Nanobody mutations against a bacterial plasmid stabilization protein

Target, a bacterial plasmid stabilization protein: MPQIELHPEAAIEVEETVSWYEEKVKGLGLEFLNEFENVLQKITHSPNFWLKYKFGTYRFFLHRFPYAVIYRKGKKKVQVIAVMHLHRKPFYWKRR

Starting nanobody, numbered sequentially along the chain: QVQLQESGGGLVQAGGSLRLSCAKSGRYLRVDIMGWFRQAPGKEREFVAAIDLSSGSTNYADSVKGRFTILRDKGMNTAYLQMNSLEPEDTAVYYCAAFRILGDDGLKIIFWGQGTQVTVSS

Computed backbone of the complex, before any changes:
């Protein structure tokens, strides 16, 4: 069973995003967090080759929120390098 | 910046004591278990101790039972490792780890600290 590691900057992105949505609508940030964790389950339990992106990463879009999970996938480990708002500068995470 | 911050490492004489601390930052990414691993030069990282933050239940590696105690803060964002009767073989980088359990099949998010050096001189 592969394990998931969040890059420290990705973890910060999750925390800030949840906080932002919670300030807009109570409970909405928790919905974001739940969907994020569901995406992590999908990433580990499903084939990913059609999700290949740039610089050796994969990209999985959230359904309800304008965010994507950017990750690297190995045999024993998934490394989440960014939880990216779709309107941010492309590849700002490249050096993670 | 980091989700887990270790402190309390250092140099101590054999037979001495140290207390390590690990504080988890972040309000929303909750964790279910906190623990400690260690890595000596040339060796693989090995489990030391863990505590379930909800129940307080603990687990220890055989090599540290009776000498080390893992504790949690009442606020549940901090874990401590009390290390007594330290021996030169305990010399290692000690890493805090935290785990968010995602399902019944062993899938979890692991958060690692940056590590703190513990050196036990004879």
């Amino acid at each position: 069973m592969p394990q998931i590691e969040l890059h420290p900057e990705a973890a910060i992105e999750v925390e800030e995003t949840v906080s932002w949505y919670e300030e807009k609508v109570k409970g909405l940030g928790l919905e974001f967090l739940n969907e994020f964790e569901n995406v992590l389950q999908k990433i580990t339990h499903s084939p990913n080759f059609w999700l290949k992106y740039k610089f050796g990463t994969y990209r999985f879009f959230l359904h309800r929120f304008p965010y994507a999970v950017i990750y690297r996938k190995g045999k024993k480990k998934v490394q989440v390098i960014a939880v990216m708002h779709l309107h941010r500068k492309p590849f700002y995470w490249k050096r993670r | 910046q980091v989700q887990l911050q270790e402190s309390g490492g250092g140099l101590v004489q054999a037979g001495g004591s140290l207390r390590l601390s690990c504080a988890k930052s972040g309000r929303y990414l909750r964790v279910d278990i906190m623990g400690w691993f260690r890595q000596a030069p040339g060796k693989e990282r090995e489990f030391v101790a863990a505590i379930d933050l909800s129940s307080g239940s603990t687990n220890y590696a055989d090599s540290v039972k009776g000498r080390f105690t893992i504790l949690r803060d009442k606020g549940m964002n901090t874990a401590y490792l009390q290390m007594n009767s330290l021996e030169p073989e305990d010399t290692a980088v000690y890493y805090c780890a935290a785990f968010r359990i995602l399902g019944d099949d062993g899938l979890k998010i692991i958060f690692w600290g940056q590590g703190t050096q513990v050196t036990v001189s004879s």

Every structure and binding outcome here is predicted, and none is measured.

Problem: What does Leu102Tyr/Leu107Phe/Lys108Arg/Ile109Met in the nanobody's CDR3 loop do?

Solution: Predicted affinity falls sharply, and no reliable complex emerges. In the starting design, Leu102 lies against target Glu37 and Gln41, Leu107 and Ile109 share target Ile4, and Lys108 hydrogen-bonds to it, backbone to backbone. The aromatic rings may crowd this surface, but no single mutation can be blamed.

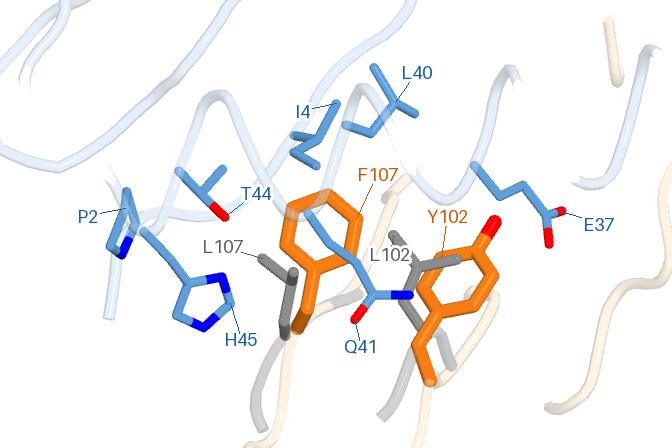
Leu107Phe and Leu102Tyr near target Ile4, Glu37 and Gln41, with old side chains gray, new ones orange and target residues blue. Each close-up shows one of several predicted models, with close polar atoms joined by dashes; a bond that most other predictions lack is treated as absent in the text.

Problem: How does Ile110Val in CDR3 fare?

Solution: Predicted binding is improved, making this the working design. Like isoleucine, valine touches target Gln3 and bonds to the backbone of target Ile4, while binder Leu102 gains contact with target Leu40. Valine keeps the beta branching that suits strand pairing, and its smaller size may let the loop settle.

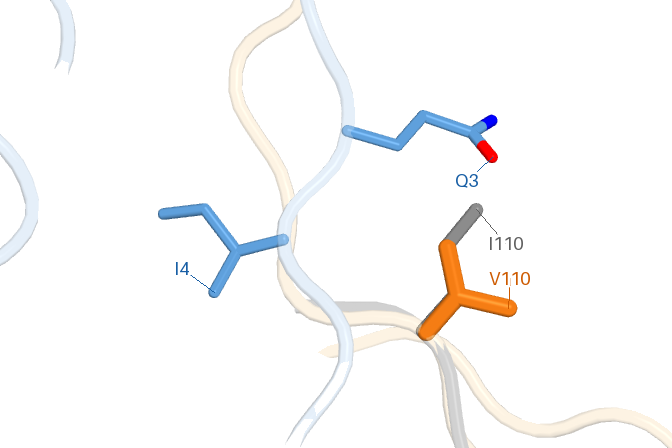
Ile110Val beside target Gln3 and Ile4.

Problem: What follows from Arg27Trp in CDR1?

Solution: Predicted affinity is much lower, with no dependable pose. Arg27 bonds to target Glu15 through its backbone, which tryptophan could also do. The cause may instead be ring bulk or the loss of positive charge near an acidic helix.

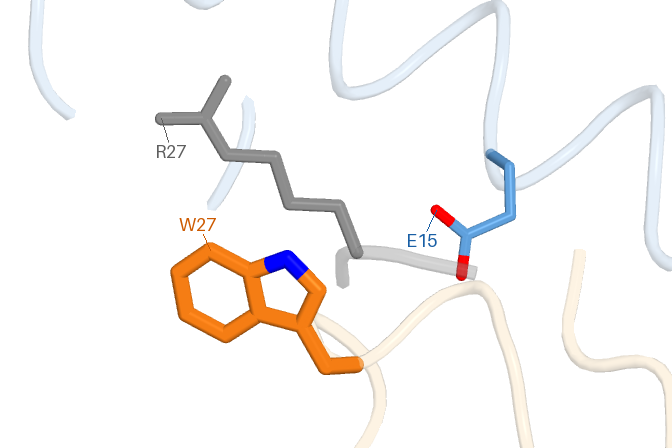
Arg27Trp with target Glu15.

Problem: Where does Arg30Lys/Phe99Tyr/Lys108Tyr/Ile109Leu, spanning CDR1 and CDR3, rank?

Solution: It ranks far lower. Position 30 has no steady contact either way, and Tyr99 only grazes target Gln3. Tyr108 keeps the backbone bond but trades target Gln3 for Met1. Leu109 and binder Val110 both gain contact with target Leu6, while binder Gln1 leaves target Ile12. These contacts do not explain so large a drop.

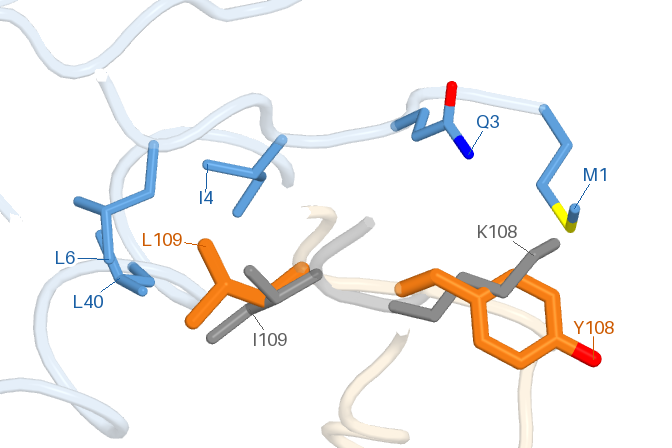
Ile109Leu and Lys108Tyr among target Met1, Gln3, Ile4, Leu6 and Leu40.

Problem: What is the effect of Ile109Val in CDR3?

Solution: Predicted affinity falls steeply, and the model cannot place the nanobody confidently. Ile109 spans target Ile4 on the strand and Leu40 on a helix. Valine, a carbon shorter, probably leaves this hydrophobic space underfilled.

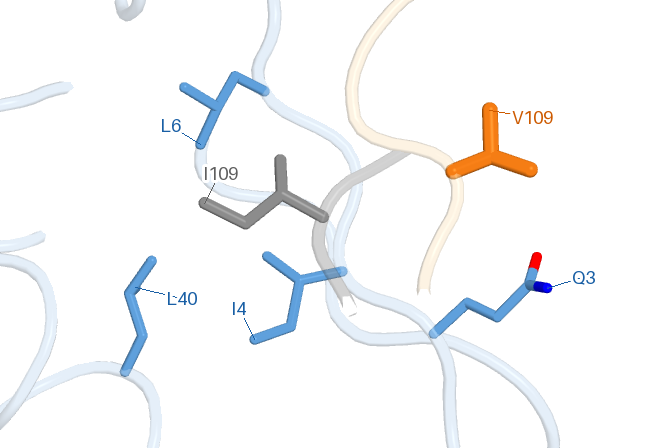
Ile109Val near target Ile4, Leu6 and Leu40.

Problem: How does Gly26Asn in CDR1 affect the complex?

Solution: Predicted binding is greatly reduced. Gly26 brushes target Glu15, whereas asparagine makes no lasting contact. Binder Tyr28 loses its backbone bond to Glu15 and its packing on target Glu22, and binder Gln1 leaves target Ile12. Glycine may permit a backbone shape that positions the loop.

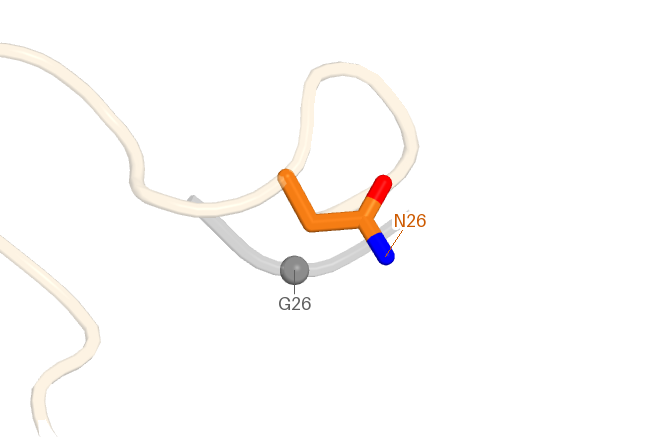
Gly26Asn, with no target residue close enough to be drawn.

Problem: What happens with Gly26Asn/Arg100Val/Lys108Leu/Ile109Ala, in CDR1 and CDR3?

Solution: This candidate ranks far lower and lacks a reliable pose. Valine cannot make Arg100's salt bridge to target Glu37, and alanine offers little to target Ile4 and Leu40. Gly26Asn is already costly alone, so the other mutations' shares are unknown.

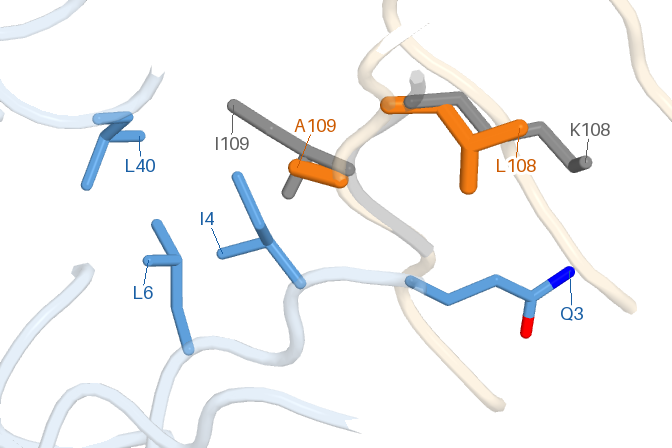
Lys108Leu and Ile109Ala near target Gln3, Ile4 and Leu40.

Problem: How does Leu29Lys/Leu102Asn/Asp105Ile/Leu107Lys, in the same loops, compare?

Solution: Predicted affinity drops heavily, leaving the pose uncertain. Leu29 normally nestles against target Leu6, Ala11 and Val14, where a charge would probably sit poorly. The other leucines also give way to polar residues, and isoleucine cannot reproduce Asp105's hydrogen bond to target His45.

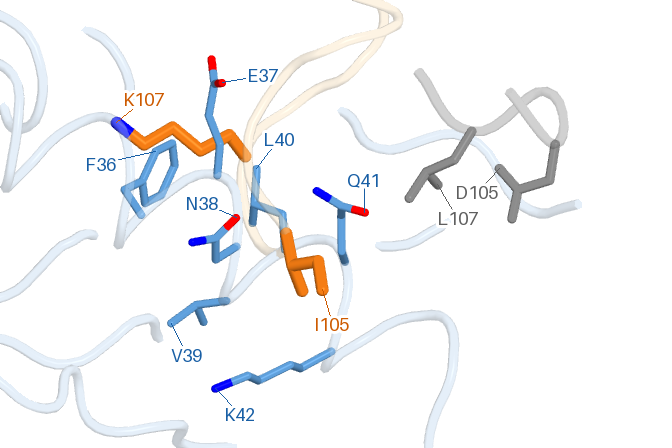
Leu107Lys and Asp105Ile with target Glu37, Leu40 and Gln41.

Problem: What comes of Gly26Lys/Leu29Ala/Ile109Val/Phe111Leu in CDR1 and CDR3?

Solution: Predicted binding is much reduced, and no convincing complex forms. Binder Leu29 and Phe111, which both touch target Leu6, shrink together. Lost hydrophobic packing is plausible, though Ile109Val could account for the result alone.

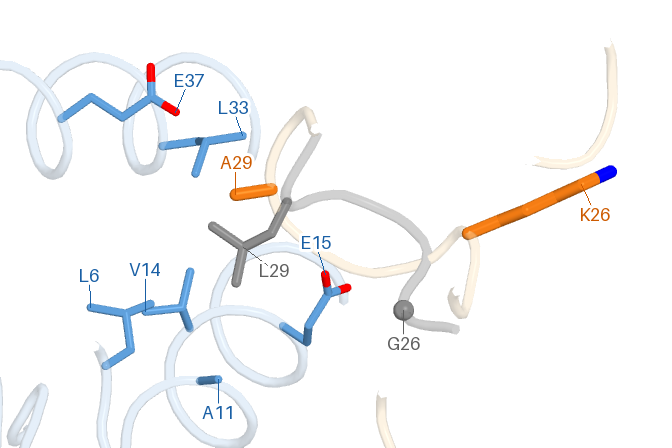
Leu29Ala and Gly26Lys near target Leu6, Ala11, Val14 and Glu15.

Problem: What does Tyr28Ile/Leu29Asn/Arg100Asn/Leu102Ile do in those loops?

Solution: It ranks far lower, without a trustworthy pose. Tyr28 lies along target Glu15, Val18, Ser19 and Glu22, a stretch isoleucine is unlikely to cover. The asparagines remove Leu29's hydrophobic side chain and the charge that pairs Arg100 with target Glu37. Any of these could contribute.

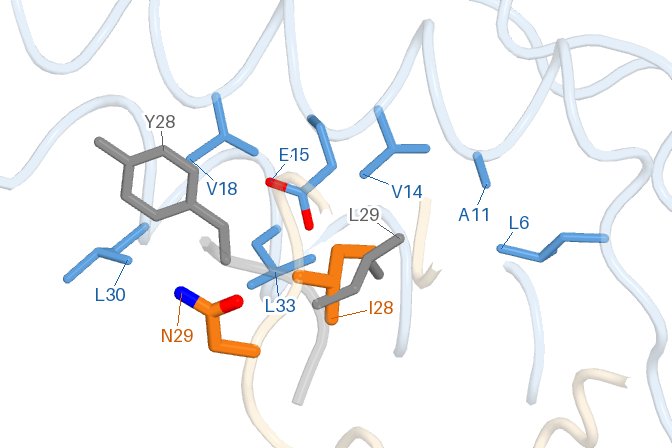
Tyr28Ile and Leu29Asn with target Ala11, Val14, Glu15 and Val18.

Problem: How does Lys108Gly in CDR3 turn out?

Solution: Predicted affinity is far lower, and the docking is unresolved. Lys108 rests on target Gln3 and pairs with the backbone of target Ile4. Glycine retains the backbone atoms, but its flexibility may loosen the pairing.

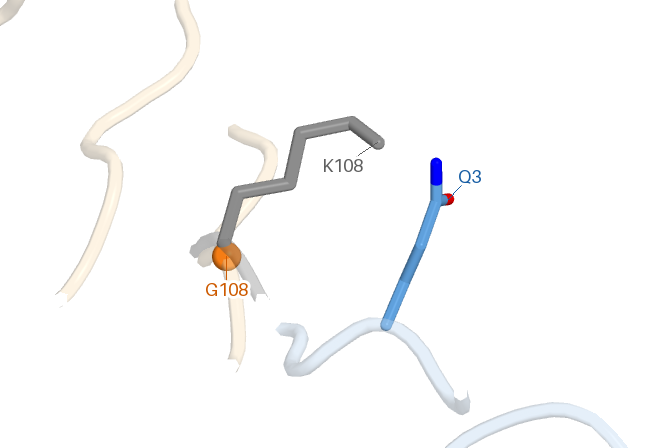
Lys108Gly beside target Gln3.

Problem: Where does Arg27Asn/Tyr28Leu/Leu102His/Leu107Phe, across CDR1 and CDR3, stand?

Solution: It ranks far lower, with no well-defined pose. Tyr28's ring disappears from the target helix, while rings replace Leu102, beside target Glu37 and Leu40, and Leu107, beside target Met1, Ile4, Gln41 and Thr44. Phe107 again accompanies a large loss, but is not tested alone.

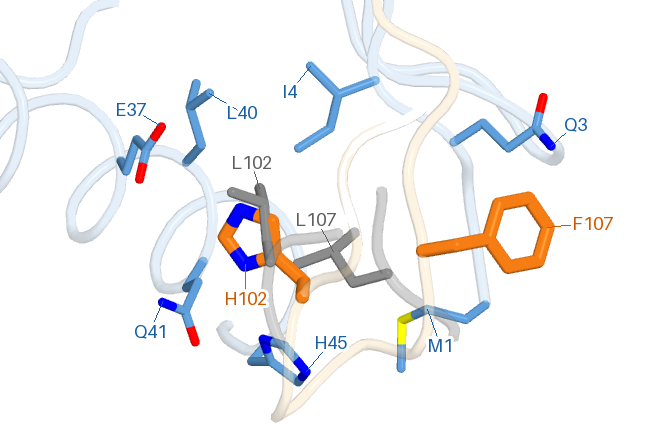
Leu107Phe and Leu102His near target Ile4, Glu37, Leu40 and Gln41.

Problem: What results from Val110Phe in CDR3?

Solution: Predicted affinity falls a long way, and no confident placement remains. Val110 touches target Gln3 and bonds to the backbone of target Ile4. With valine ahead of isoleucine and phenylalanine far behind, this position appears to prefer a compact side chain.

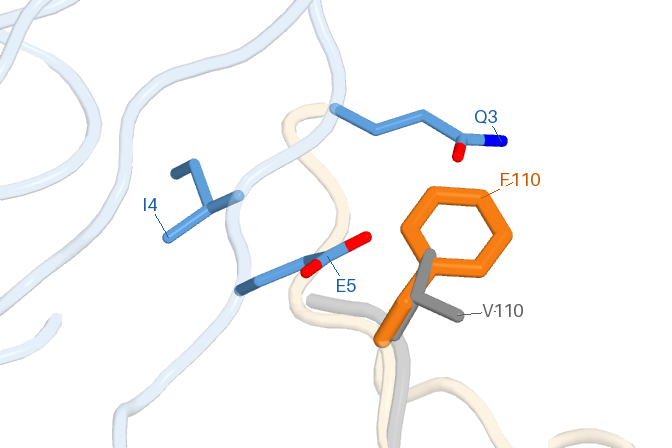
Val110Phe along target Gln3, Ile4 and Glu5.

Problem: What does Leu29Ile in CDR1 change?

Solution: Predicted binding is reduced. Isoleucine keeps the contacts with target Ala11, Val14 and Glu15 but misses Leu6. Binder Val110 gains a backbone bond to target Leu6, while binder Leu102 loses target Leu40. Leucine's branch, farther from the backbone, seems to reach this patch better.

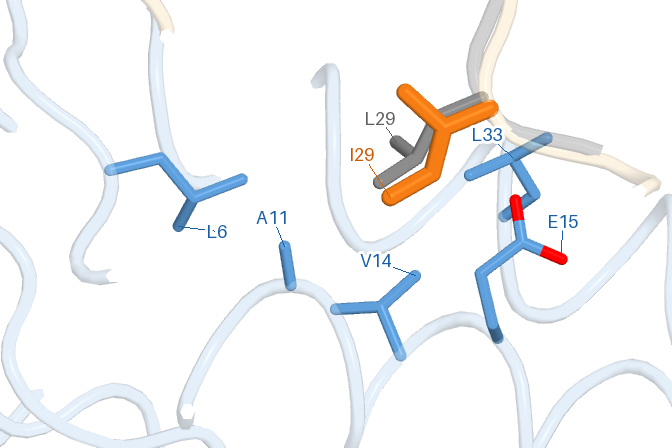
Leu29Ile among target Leu6, Ala11, Val14 and Glu15.

Problem: How does Ser54Gly/Leu107Thr/Lys108Arg/Ile109Leu, in CDR2 and CDR3, perform?

Solution: Predicted affinity rises, and the working design takes on all four mutations. Position 54 stays clear of the target. Thr107 keeps only target Thr44, and Arg108 leaves target Gln3 but retains the backbone bond to Ile4. Leu109 adds target Leu6 to Ile4 and Leu40. Fuller hydrophobic packing may help, but Leu109 also appears in a much lower-ranked candidate, and no mutation is isolated.

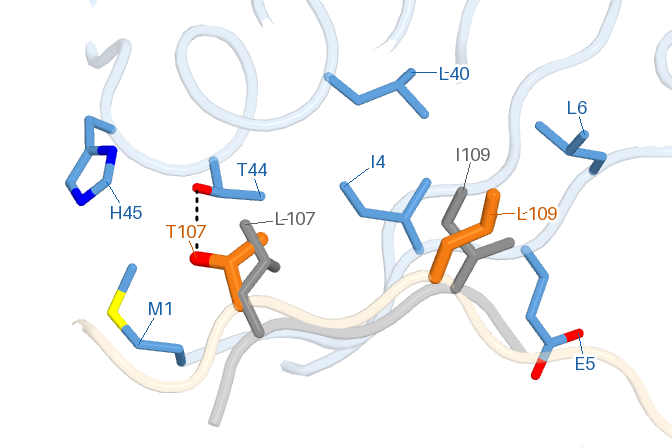
Leu107Thr and Ile109Leu with target Ile4, Leu6, Leu40 and Thr44.

Problem: What is the effect of Arg30Lys alone in CDR1?

Solution: Predicted affinity is much lower, and the pose becomes unreliable. In the current working design, Arg30 forms a salt bridge with target Glu37. Lysine keeps the charge, so arginine's reach and broad hydrogen-bonding tip may be what matter.

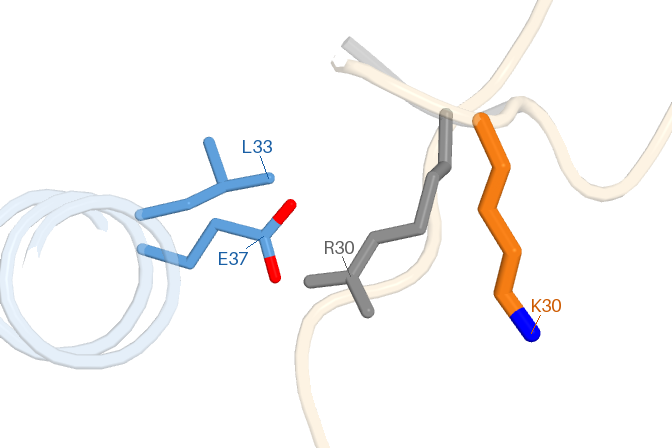
Arg30Lys near target Leu33 and Glu37.

Problem: How does Tyr28Ile/Arg100Pro/Gly103Asn/Leu109Arg, in CDR1 and CDR3, fare?

Solution: Predicted binding is sharply reduced, with no credible complex. Gly103 only skims target Gln41, but the other mutations remove Tyr28's ring, eliminate Arg100's partnership with target Glu37 and put a charge where Leu109 meets hydrophobic residues. Their effects cannot be separated.

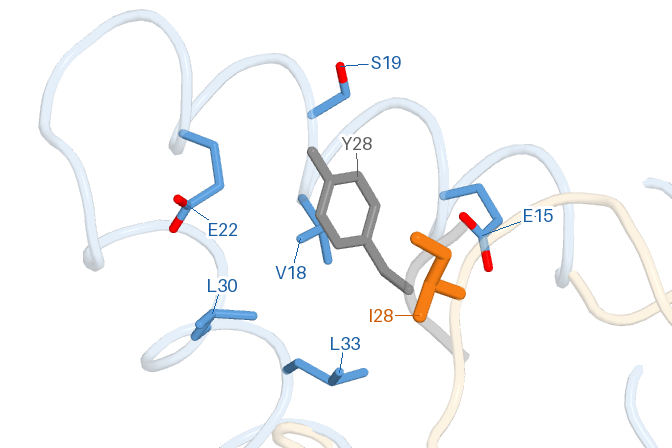
Tyr28Ile beside target Glu15, Val18, Ser19 and Glu22.

Problem: What about Gly26Asp/Arg30Met/Gly106Leu/Val110Lys in the same loops?

Solution: It ranks far lower, and its placement is uncertain. Methionine cannot form Arg30's salt bridge, Asp26 may repel target Glu15, and Leu106 adds bulk where glycine grazes target Met1. Lys110 is also long for a site that seems to favor compactness. Each is a possible cause.

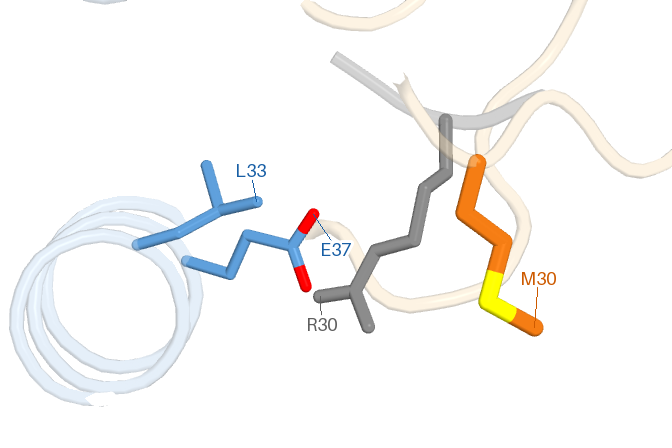
Arg30Met with target Leu33 and Glu37.

Problem: What does Phe99Ile in CDR3 do?

Solution: Predicted affinity is lower. Neither residue touches the target steadily, and binder Leu102 and Thr107 gain contact with target Gln41 and Ile4, respectively. The contacts do not explain the decline, though phenylalanine may support the loop from within.

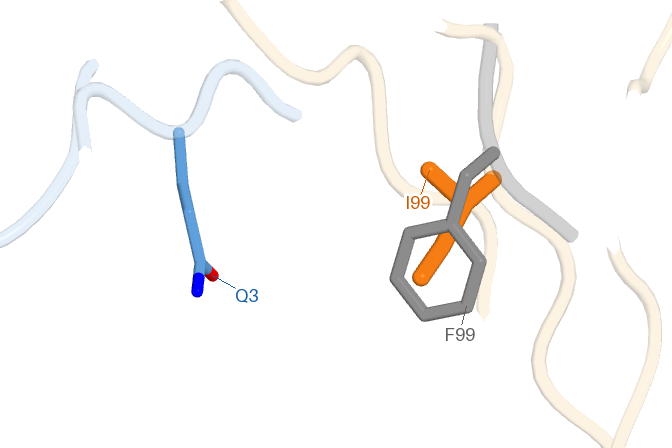
Phe99Ile near target Gln3.

The best design carries Ser54Gly/Leu107Thr/Lys108Arg/Ile109Leu/Ile110Val. It ranks far higher than the start and has a confidently predicted interface.

Final nanobody: QVQLQESGGGLVQAGGSLRLSCAKSGRYLRVDIMGWFRQAPGKEREFVAAIDLGSGSTNYADSVKGRFTILRDKGMNTAYLQMNSLEPEDTAVYYCAAFRILGDDGTRLVFWGQGTQVTVSS

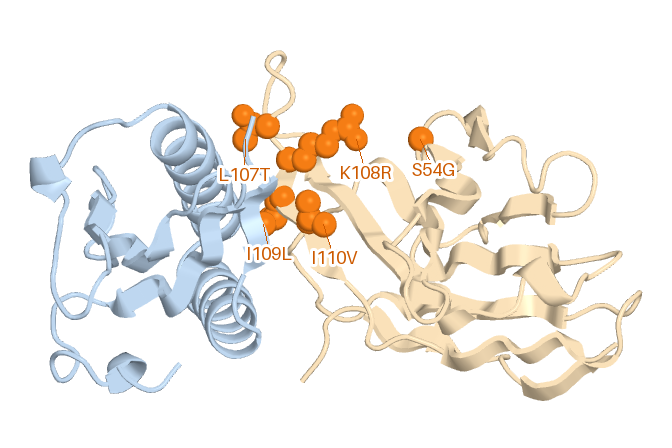
The final complex, with the target pale blue, the binder pale orange and side chains that differ from the start as orange spheres.

The predictions favor a CDR3 that pairs with the target's N-terminal strand, through backbone bonds from binder positions 108 and 110 to target Ile4. Lysine or arginine suits 108, and compact valine suits 110. Between them, position 109 needs a leucine-sized hydrophobic side chain against target Ile4, Leu6 and Leu40. Binder Leu102, Thr107 and Phe111 extend the packing, while Asp105 and framework Trp112 hydrogen-bond to target His45 and Glu5.

In CDR1, the predictions favor glycine at 26, arginine at 27, Tyr28 along the target helix and Leu29 against target Leu6, Ala11 and Val14, with backbone bonds from 27 through 29 to target Glu15. Binder Arg30 and Arg100 pair with target Glu37, although Tyr28 and Arg100 are only ever changed alongside other residues.

The predictions argue against large rings at binder positions 27 and 110, asparagine at 26 and glycine at 108. Even conservative swaps, such as Leu29Ile, Arg30Lys and Ile109Val, lower predicted affinity, as does Phe99Ile, which has no steady target contact.